User: A tyrosine sits on one strand of this site on the large ribosomal subunit protein uL18. What surrounds it?

Target: MEPAAKKAQMRKRRHRRVRKRLEGTPERPRLCVFRSNRHIYAQVIDDWNRRTLASCSSLSRELRDELAHGRSVESAARVGEVLARKCIESGITAVVFDRAGYKYHGRVKALAEAARAQFAEAGVQGF

Starting 64-residue minibinder: QEEGRMSLRHAADNFGFIARDNGVSEEELERVEREFRERIEEFDLELSMEDFERVFEEVFSRLQ

In silico complex, binder last:
Amino acid sequence: MEPAAKKAQMRKRRHRRVRKRLEGTPERPRLCVFRSNRHIYAQVIDDWNRRTLASCSSLSRELRDELAHGRSVESAARVGEVLARKCIESGITAVVFDRAGYKYHGRVKALAEAARAQFAEAGVQGF
Amino acid sequence: QEEGRMSLRHAADNFGFIARDNGVSEEELERVEREFRERIEEFDLELSMEDFERVFEEVFSRLQ
């Protein structure tokens, strides 16, 4: 048994409850960004039904083969563009953007701006 | 201060989407998703993206 893991679980549970958070709904799901040193990821989440409706990342073989590497502003923009296109094809035309605690610049901004542009090009609400 | 972290549920969903995007057959998908879920159980409620990537590569590399 790992006592440290149990203690960490209880601490994280408490901290989550006091954090401010955006909430995605079926009508306007949450477009959430995650990044690492090597890649950037985006998911579109319906928090009410606890479902991920769409996902895209620079880790996907398709984008990985297309992009020089997964941590550039260009890679982030491509992920945003592709994710928005997937959303539109699935009937998702409005989202709320969640920067997930990252500052709105660099890769996060590039992803968001590209997604927003793709929604605008399709003539839908986006975010 | 606090950076984005992925809940275990969202990590499992994300794994499935990425696996499909990388050509994993539906026959194999159920098995690899189960393995991925089992491997991430140790992270409690959420995991870092670096940990997600490590486990993803461990599970996915066995398919290649």
């Amino acid at each position: 048994m790992e006592p440290a893991a149990k203690k960490a679980q209880m601490r994280k549970r408490r901290h989550r409850r006091v954090r401010k958070r955006l909430e995605g709904t079926p009508e306007r799901p949450r477009l959430c960004v995650f990044r690492s040193n090597r890649h950037i990821y985006a998911q579109v989440i319906d928090d009410w039904n606890r479902r991920t409706l769409a996902s895209c990342s620079s880790l996907s073989r398709e984008l990985r083969d297309e992009l020089a590497h997964g941590r550039s502003v260009e890679s982030a923009a491509r992920v945003g563009e592709v994710l928005a296109r997937k959303c539109i094809e699935s009937g998702i035309t409005a989202v709320v953007f969640d920067r997930a605690g990252y500052k709105y610049h660099g890769r996060v901004k590039a992803l968001a701006e590209a997604a927003r542009a793709q929604f605008a090009e399709a003539g839908v609400q986006g975010f | 201060q606090e950076e984005g972290r992925m809940s275990l549920r969202h990590a499992a969903d994300n794994f499935g989407f990425i696996a499909r995007d990388n050509g994993v057959s539906e026959e194999e998908l159920e098995r690899v998703e189960r393995e991925f879920r089992e491997r991430i159980e140790e992270f409690d409620l959420e995991l870092s993206m670096e940990d997600f990537e490590r486990v993803f590569e461990e599970v996915f590399s066995r398919l290649q």

Reply: That is target Tyr41, amid strands and loops offering both greasy and polar side chains. Every structure and outcome here is computed, not measured.

User: The first candidate changes binder Ile18 to Glu and Glu50 to Leu. Ile18 rests against target Tyr41 and Leu59, and Glu50 against target Ser36. Is it predicted to strengthen or weaken binding?

Reply: To weaken it greatly, with no reliable placement of the binder. A charge probably suits that greasy patch poorly, though Leu50 may contribute. The starting design remains the baseline.

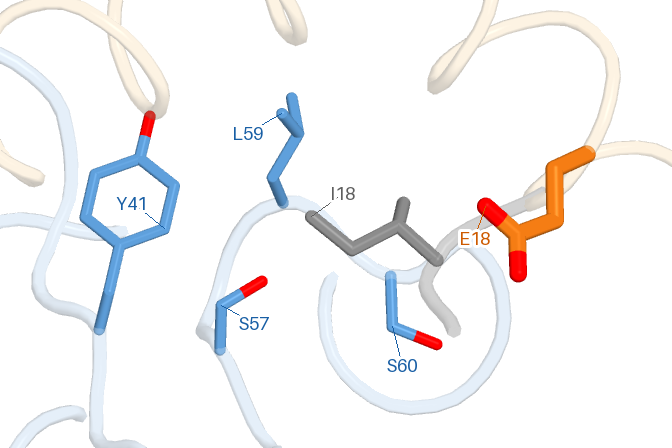
Binder Ile18 to Glu, laid onto the earlier pose near target Tyr41 and Leu59, with the old side chain gray, the new one orange and target residues blue. In every panel, a dashed line is a polar contact in that particular model; a bond that most other predictions lack is treated as absent in the text.

User: Tell me whether Ile18 to Gly with Glu53 to Gln affects binding. Binder Glu53 hydrogen-bonds to target Ser36 and Tyr41 and leans on the ring.

Reply: It seems to: predicted binding falls sharply, and the pose is uncertain. Glycine removes the packing side chain and tends to loosen helices, while glutamine accepts hydrogen bonds less strongly than glutamate. Either could be responsible.

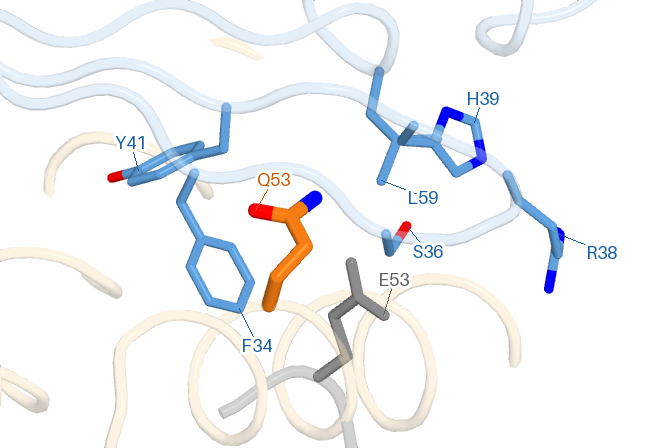
Binder Glu53 to Gln beside target Ser36 and Tyr41.

User: What's the outcome of Asp13 to Asn with Glu53 to Asn? Binder Asp13 hydrogen-bonds to target Thr52.

Reply: A large predicted reduction, again without a trustworthy pose. Both positions lose a carboxylate that plausibly holds target hydroxyls, and position 53 also loses reach.

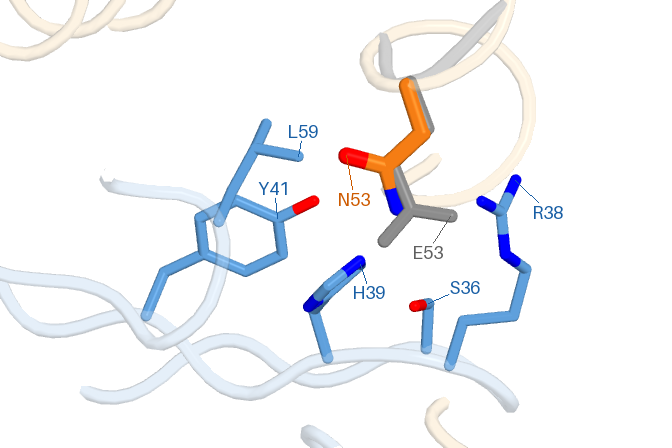
Binder Glu53 to Asn, laid onto the earlier pose near target Ser36 and Tyr41.

User: Against the baseline, does Arg5 to Lys with Asp13 to Lys improve binding? Binder Arg5 only grazes target Phe34, while Asp13 holds target Thr52.

Reply: No, predicted binding declines, and no dependable pose emerges. I suspect Lys13, which cannot accept a hydrogen bond and brings positive charge toward an arginine-rich surface.

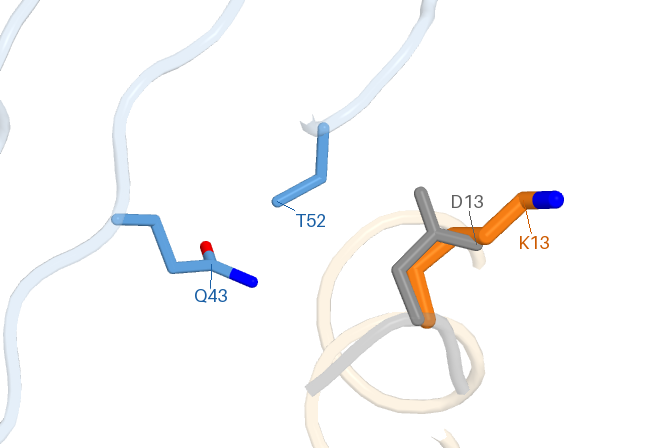
Binder Asp13 to Lys near target Gln43 and Thr52.

User: Is Glu2 to Pro with Glu50 to Asp predicted to strengthen or weaken binding? Binder Glu2 brushes target Ala100, and Glu50 lies against target Ser36.

Reply: Neither; predicted binding stays about the same, so the baseline stands. Pro2 makes no lasting contact, and Asp50 skims target Ser36 and Asn37. Both positions look peripheral.

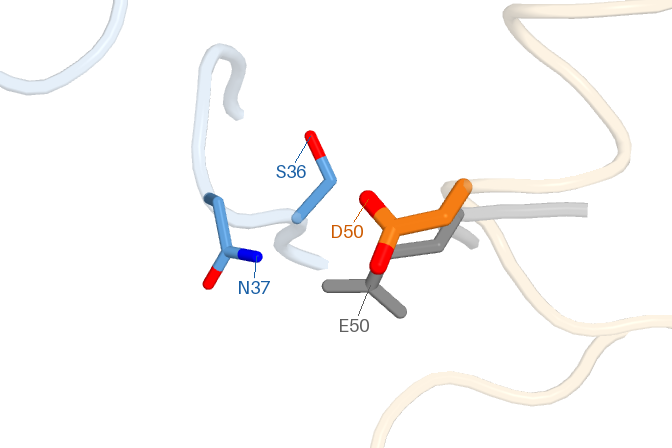
Binder Glu50 to Asp near target Ser36 and Asn37.

User: Tell me whether His10 to Asn with Asn14 to Leu matters. Binder His10 has a backbone hydrogen bond with target Gln43 and touches Ile45. Binder Asn14 touches target Gln43 and hydrogen-bonds to Ser55.

Reply: It seems to: predicted binding improves greatly, and this becomes the baseline. Asn10 keeps the histidine's contacts, while Leu14 gives up the hydrogen bond and nestles against target Tyr41 and Gln43. Covering the ring with a greasy side chain may outweigh that loss and the lost bond from binder Gly4 to target Tyr102, though neither change is tested alone.

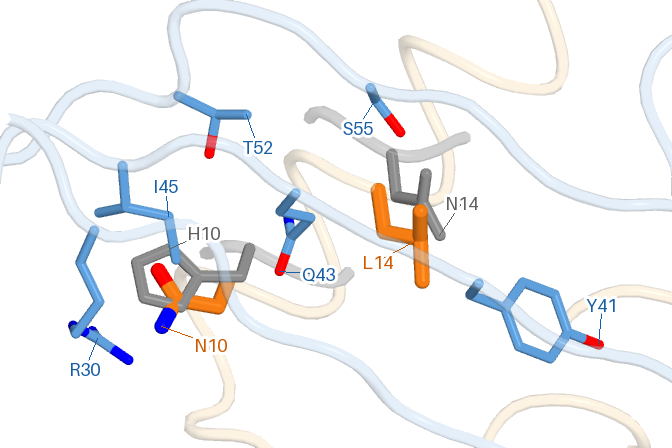
Binder His10 to Asn and Asn14 to Leu near target Tyr41, Gln43, Ile45 and Ser55.

User: What's the outcome of Arg9 to Leu with Met49 to Ser? Binder Arg9 lies along target Arg50 and bonds to its backbone, while Met49 contacts target Phe34 and Tyr41.

Reply: No meaningful predicted shift, so neither is kept. Leu9 still touches target Arg50, and Ser49 trades aromatic contacts for a hydrogen bond to the backbone of target Arg35. Gains and losses may cancel.

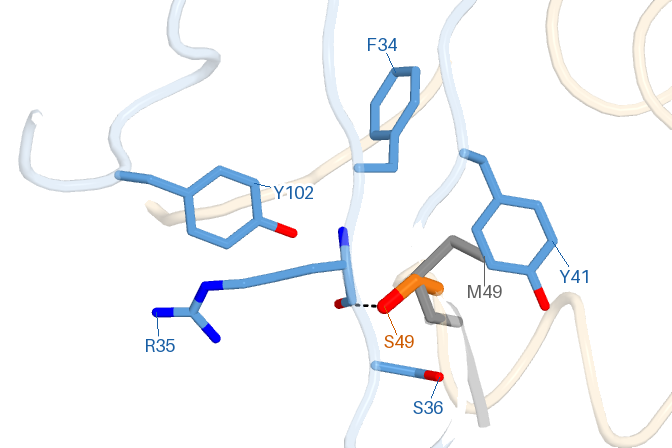
Binder Met49 to Ser near target Phe34, Arg35 and Tyr41.

User: Does Asp21 to Asn with Asn22 to Gln improve on the baseline? Binder Asp21 forms a salt bridge with target Lys86, and Asn22 bonds to the backbone of target Leu59.

Reply: No, predicted binding declines. Gln22 keeps its bond and adds one to target Arg64, but Asn21 merely touches target Ser60, and binder Phe17 slips off target Thr52. Losing the charge pair is a plausible cause.

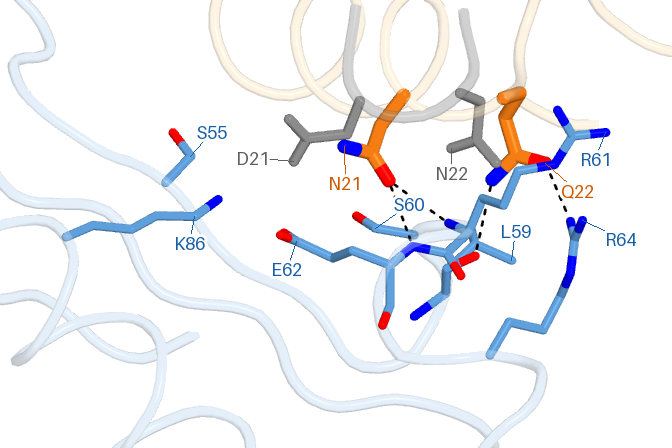
Binder Asp21 to Asn and Asn22 to Gln near target Leu59, Ser60, Arg64 and Lys86.

User: Is Asn10 to Arg with Ile18 to Arg predicted to strengthen or weaken binding? Binder Asn10 meets target Gln43 and Ile45, and Ile18 covers target Tyr41 and Leu59.

Reply: To weaken it greatly, leaving no convincing pose. Long, positive side chains probably fit poorly against these partly greasy patches on a basic target.

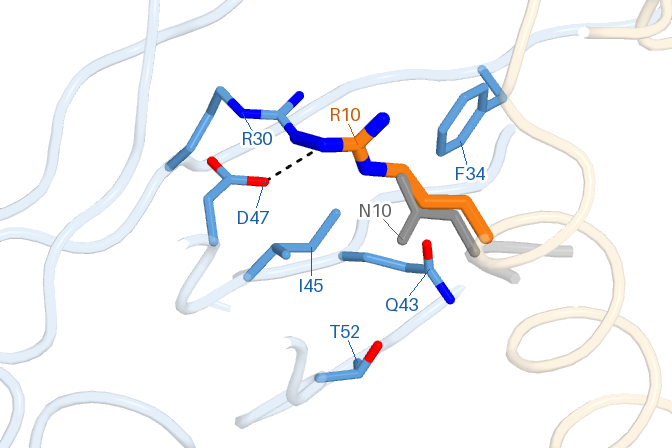
Binder Asn10 to Arg near target Arg30, Gln43 and Ile45.

User: Tell me whether Glu46 to Trp with Glu53 to Leu affects binding. Binder Glu46 has no regular partner, while Glu53 bonds to target Ser36 and Tyr41.

Reply: It seems to: predicted binding drops steeply, and the placement is unreliable. Leucine cannot hydrogen-bond to those hydroxyls, which fits the earlier losses involving position 53, though the bulky tryptophan could also interfere.

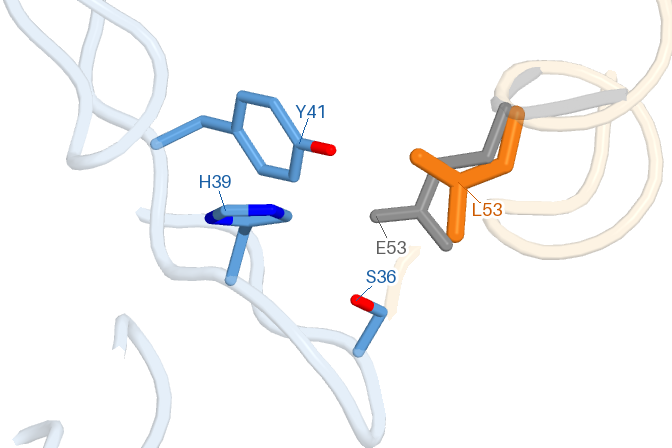
Binder Glu53 to Leu, laid onto the earlier pose near target Ser36 and Tyr41.

User: What's the outcome of Asp13 to Glu with Asp21 to Gly? These binder aspartates pair with target Thr52 and Lys86, respectively.

Reply: A large predicted reduction. Glu13 still bonds to target Thr52, including its backbone. Gly21 only brushes target Arg61, and binder Asn22 loses its bond to target Leu59. The missing salt bridge and a floppier helix seem the likelier causes.

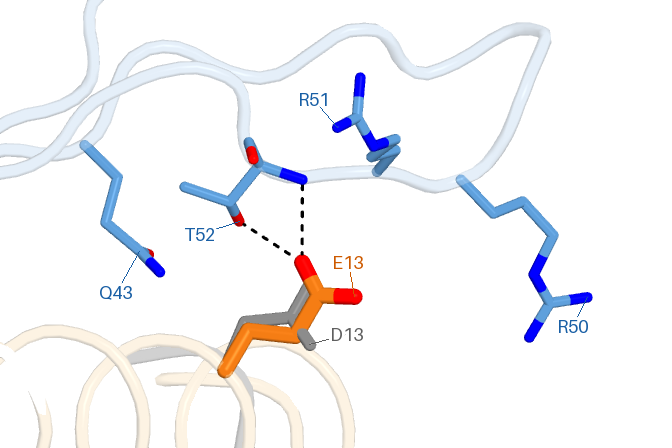
Binder Asp13 to Glu near target Arg50 and Thr52.

User: Does Gly4 to Phe with Phe17 to Val improve on the baseline? Binder Gly4 bonds backbone to backbone with target Ala100, and Phe17 spans target Thr52, Ala54 and Ser55.

Reply: No, predicted binding declines greatly, and the binder shifts. Phe4 reaches target Arg19, Phe34 and the loop from Ala100 to Tyr102, but the backbone bond disappears. Val17 touches only target Ser55. Bulk at position 4 may displace the binder, and valine may be too small to cover the strand.

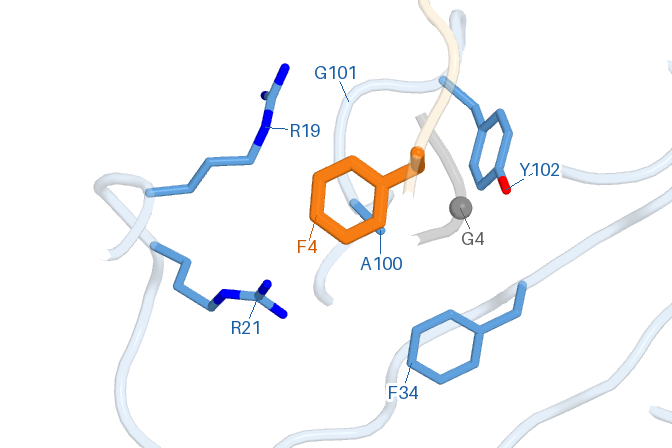
Binder Gly4 to Phe, with the old binder laid onto the new pose, near target Phe34, Ala100 and Tyr102.

User: Is Met49 to Ile with Phe56 to Met predicted to strengthen or weaken binding? Binder Met49 sits against target Phe34 and Tyr41, and Phe56 against target Leu59.

Reply: To strengthen it, making this the baseline. Ile49 keeps both aromatic contacts and adds target Ser36, while Met56 stays on target Leu59. The pair may fit more snugly, but binder Asn22 and Phe52 lose contacts, so the gain is not fully explained.

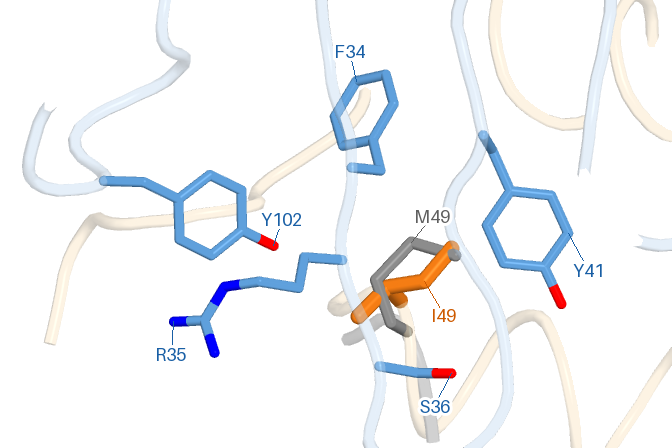
Binder Met49 to Ile near target Phe34, Ser36 and Tyr41.

User: Tell me whether Glu2 to Pro with Ala19 to Leu matters. Binder Glu2 grazes target Ala100, and Ala19 has no consistent contact.

Reply: It doesn't appear to: predicted binding is level, and neither is kept. Pro2 skims target Ala100 and Gly101, and Leu19 finds no partner. A few contacts appear elsewhere without evident benefit.

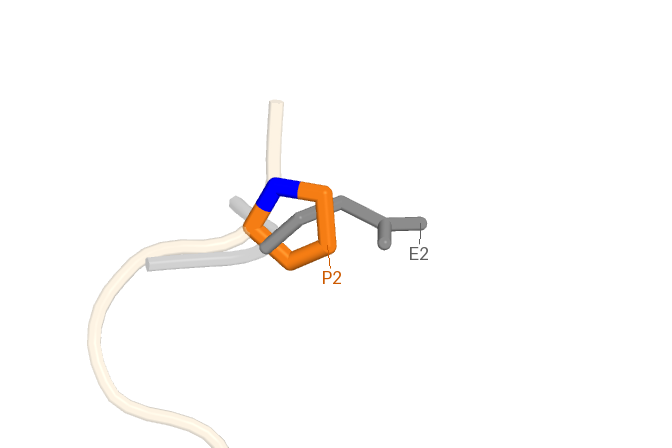
Binder Glu2 to Pro, with no target residue close enough to draw.

User: What's the outcome of Phe17 to Tyr with Arg20 to Asn? Binder Phe17 covers target Thr52, Ala54 and Ser55, while Arg20 holds nothing steadily.

Reply: No meaningful predicted shift, so the baseline stays. Tyr17 keeps that packing and bonds to the backbone of target Thr52, and Asn20 remains unengaged. The ring probably matters more than the hydroxyl.

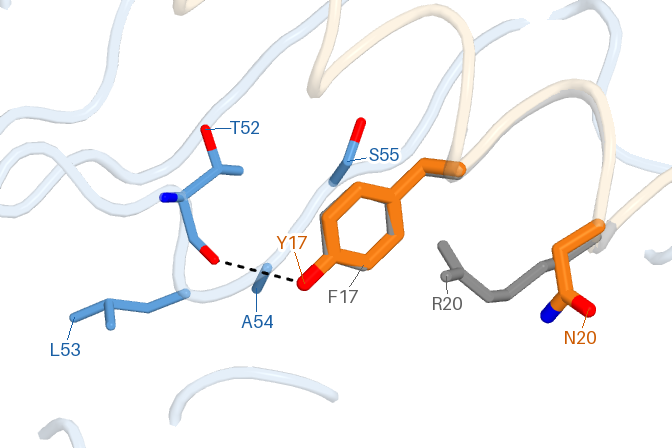
Binder Phe17 to Tyr and Arg20 to Asn near target Thr52, Ala54 and Ser55.

User: Does Phe52 to His with Glu57 to Lys improve on the baseline? Binder Phe52 just reaches target Tyr41, and Glu57 forms a salt bridge with target Arg38.

Reply: No, predicted binding is on a par, and neither is kept. Both new residues lose steady contact with the target, suggesting that this salt bridge contributes little.

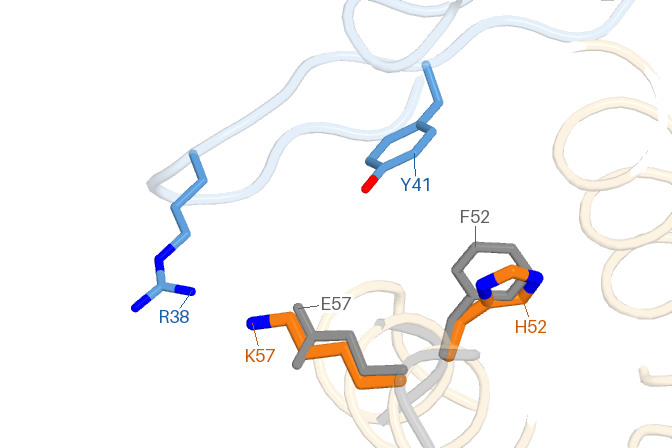
Binder Phe52 to His and Glu57 to Lys near target Arg38 and Tyr41.

User: Which design is best overall?

Reply: The one carrying His10 to Asn, Asn14 to Leu, Met49 to Ile and Phe56 to Met. It is predicted to bind far better than the start, with a confidently modelled interface.

Final sequence: QEEGRMSLRNAADLFGFIARDNGVSEEELERVEREFRERIEEFDLELSIEDFERVMEEVFSRLQ

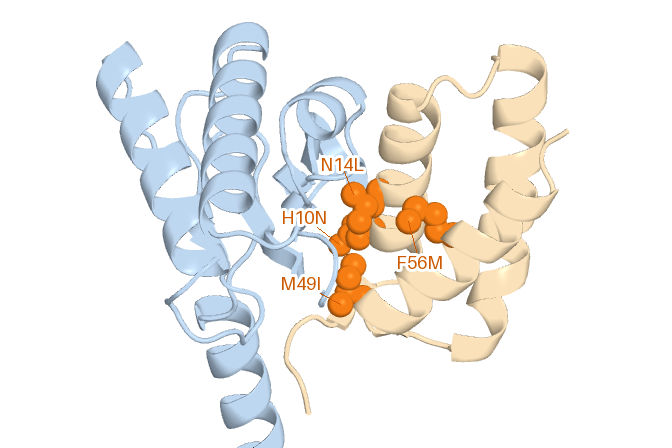
The whole final complex, with the target pale blue, the binder pale orange and side chains that differ from the start as orange spheres.

User: What does this target want from a binder?

Reply: The predictions favor greasy side chains around target Tyr41, Phe34 and Leu59, supplied by binder Leu14, Ile18, Ile49 and Met56, plus an aromatic ring at binder position 17. They favor binder Glu53 bonding to target Ser36 and Tyr41, Asp13 to target Thr52, and Asn10 beside target Gln43 and Ile45. Binder Gly4 and Asp21 also look worth keeping, although the final model lacks the salt bridge to target Lys86.

Since changes come in pairs, individual credit is inferred. The predictions argue against charge or glycine at binder position 18, positive charge at 10 or 13, bulk at 4, a small side chain at 17, and removing the acid at 21 or 53.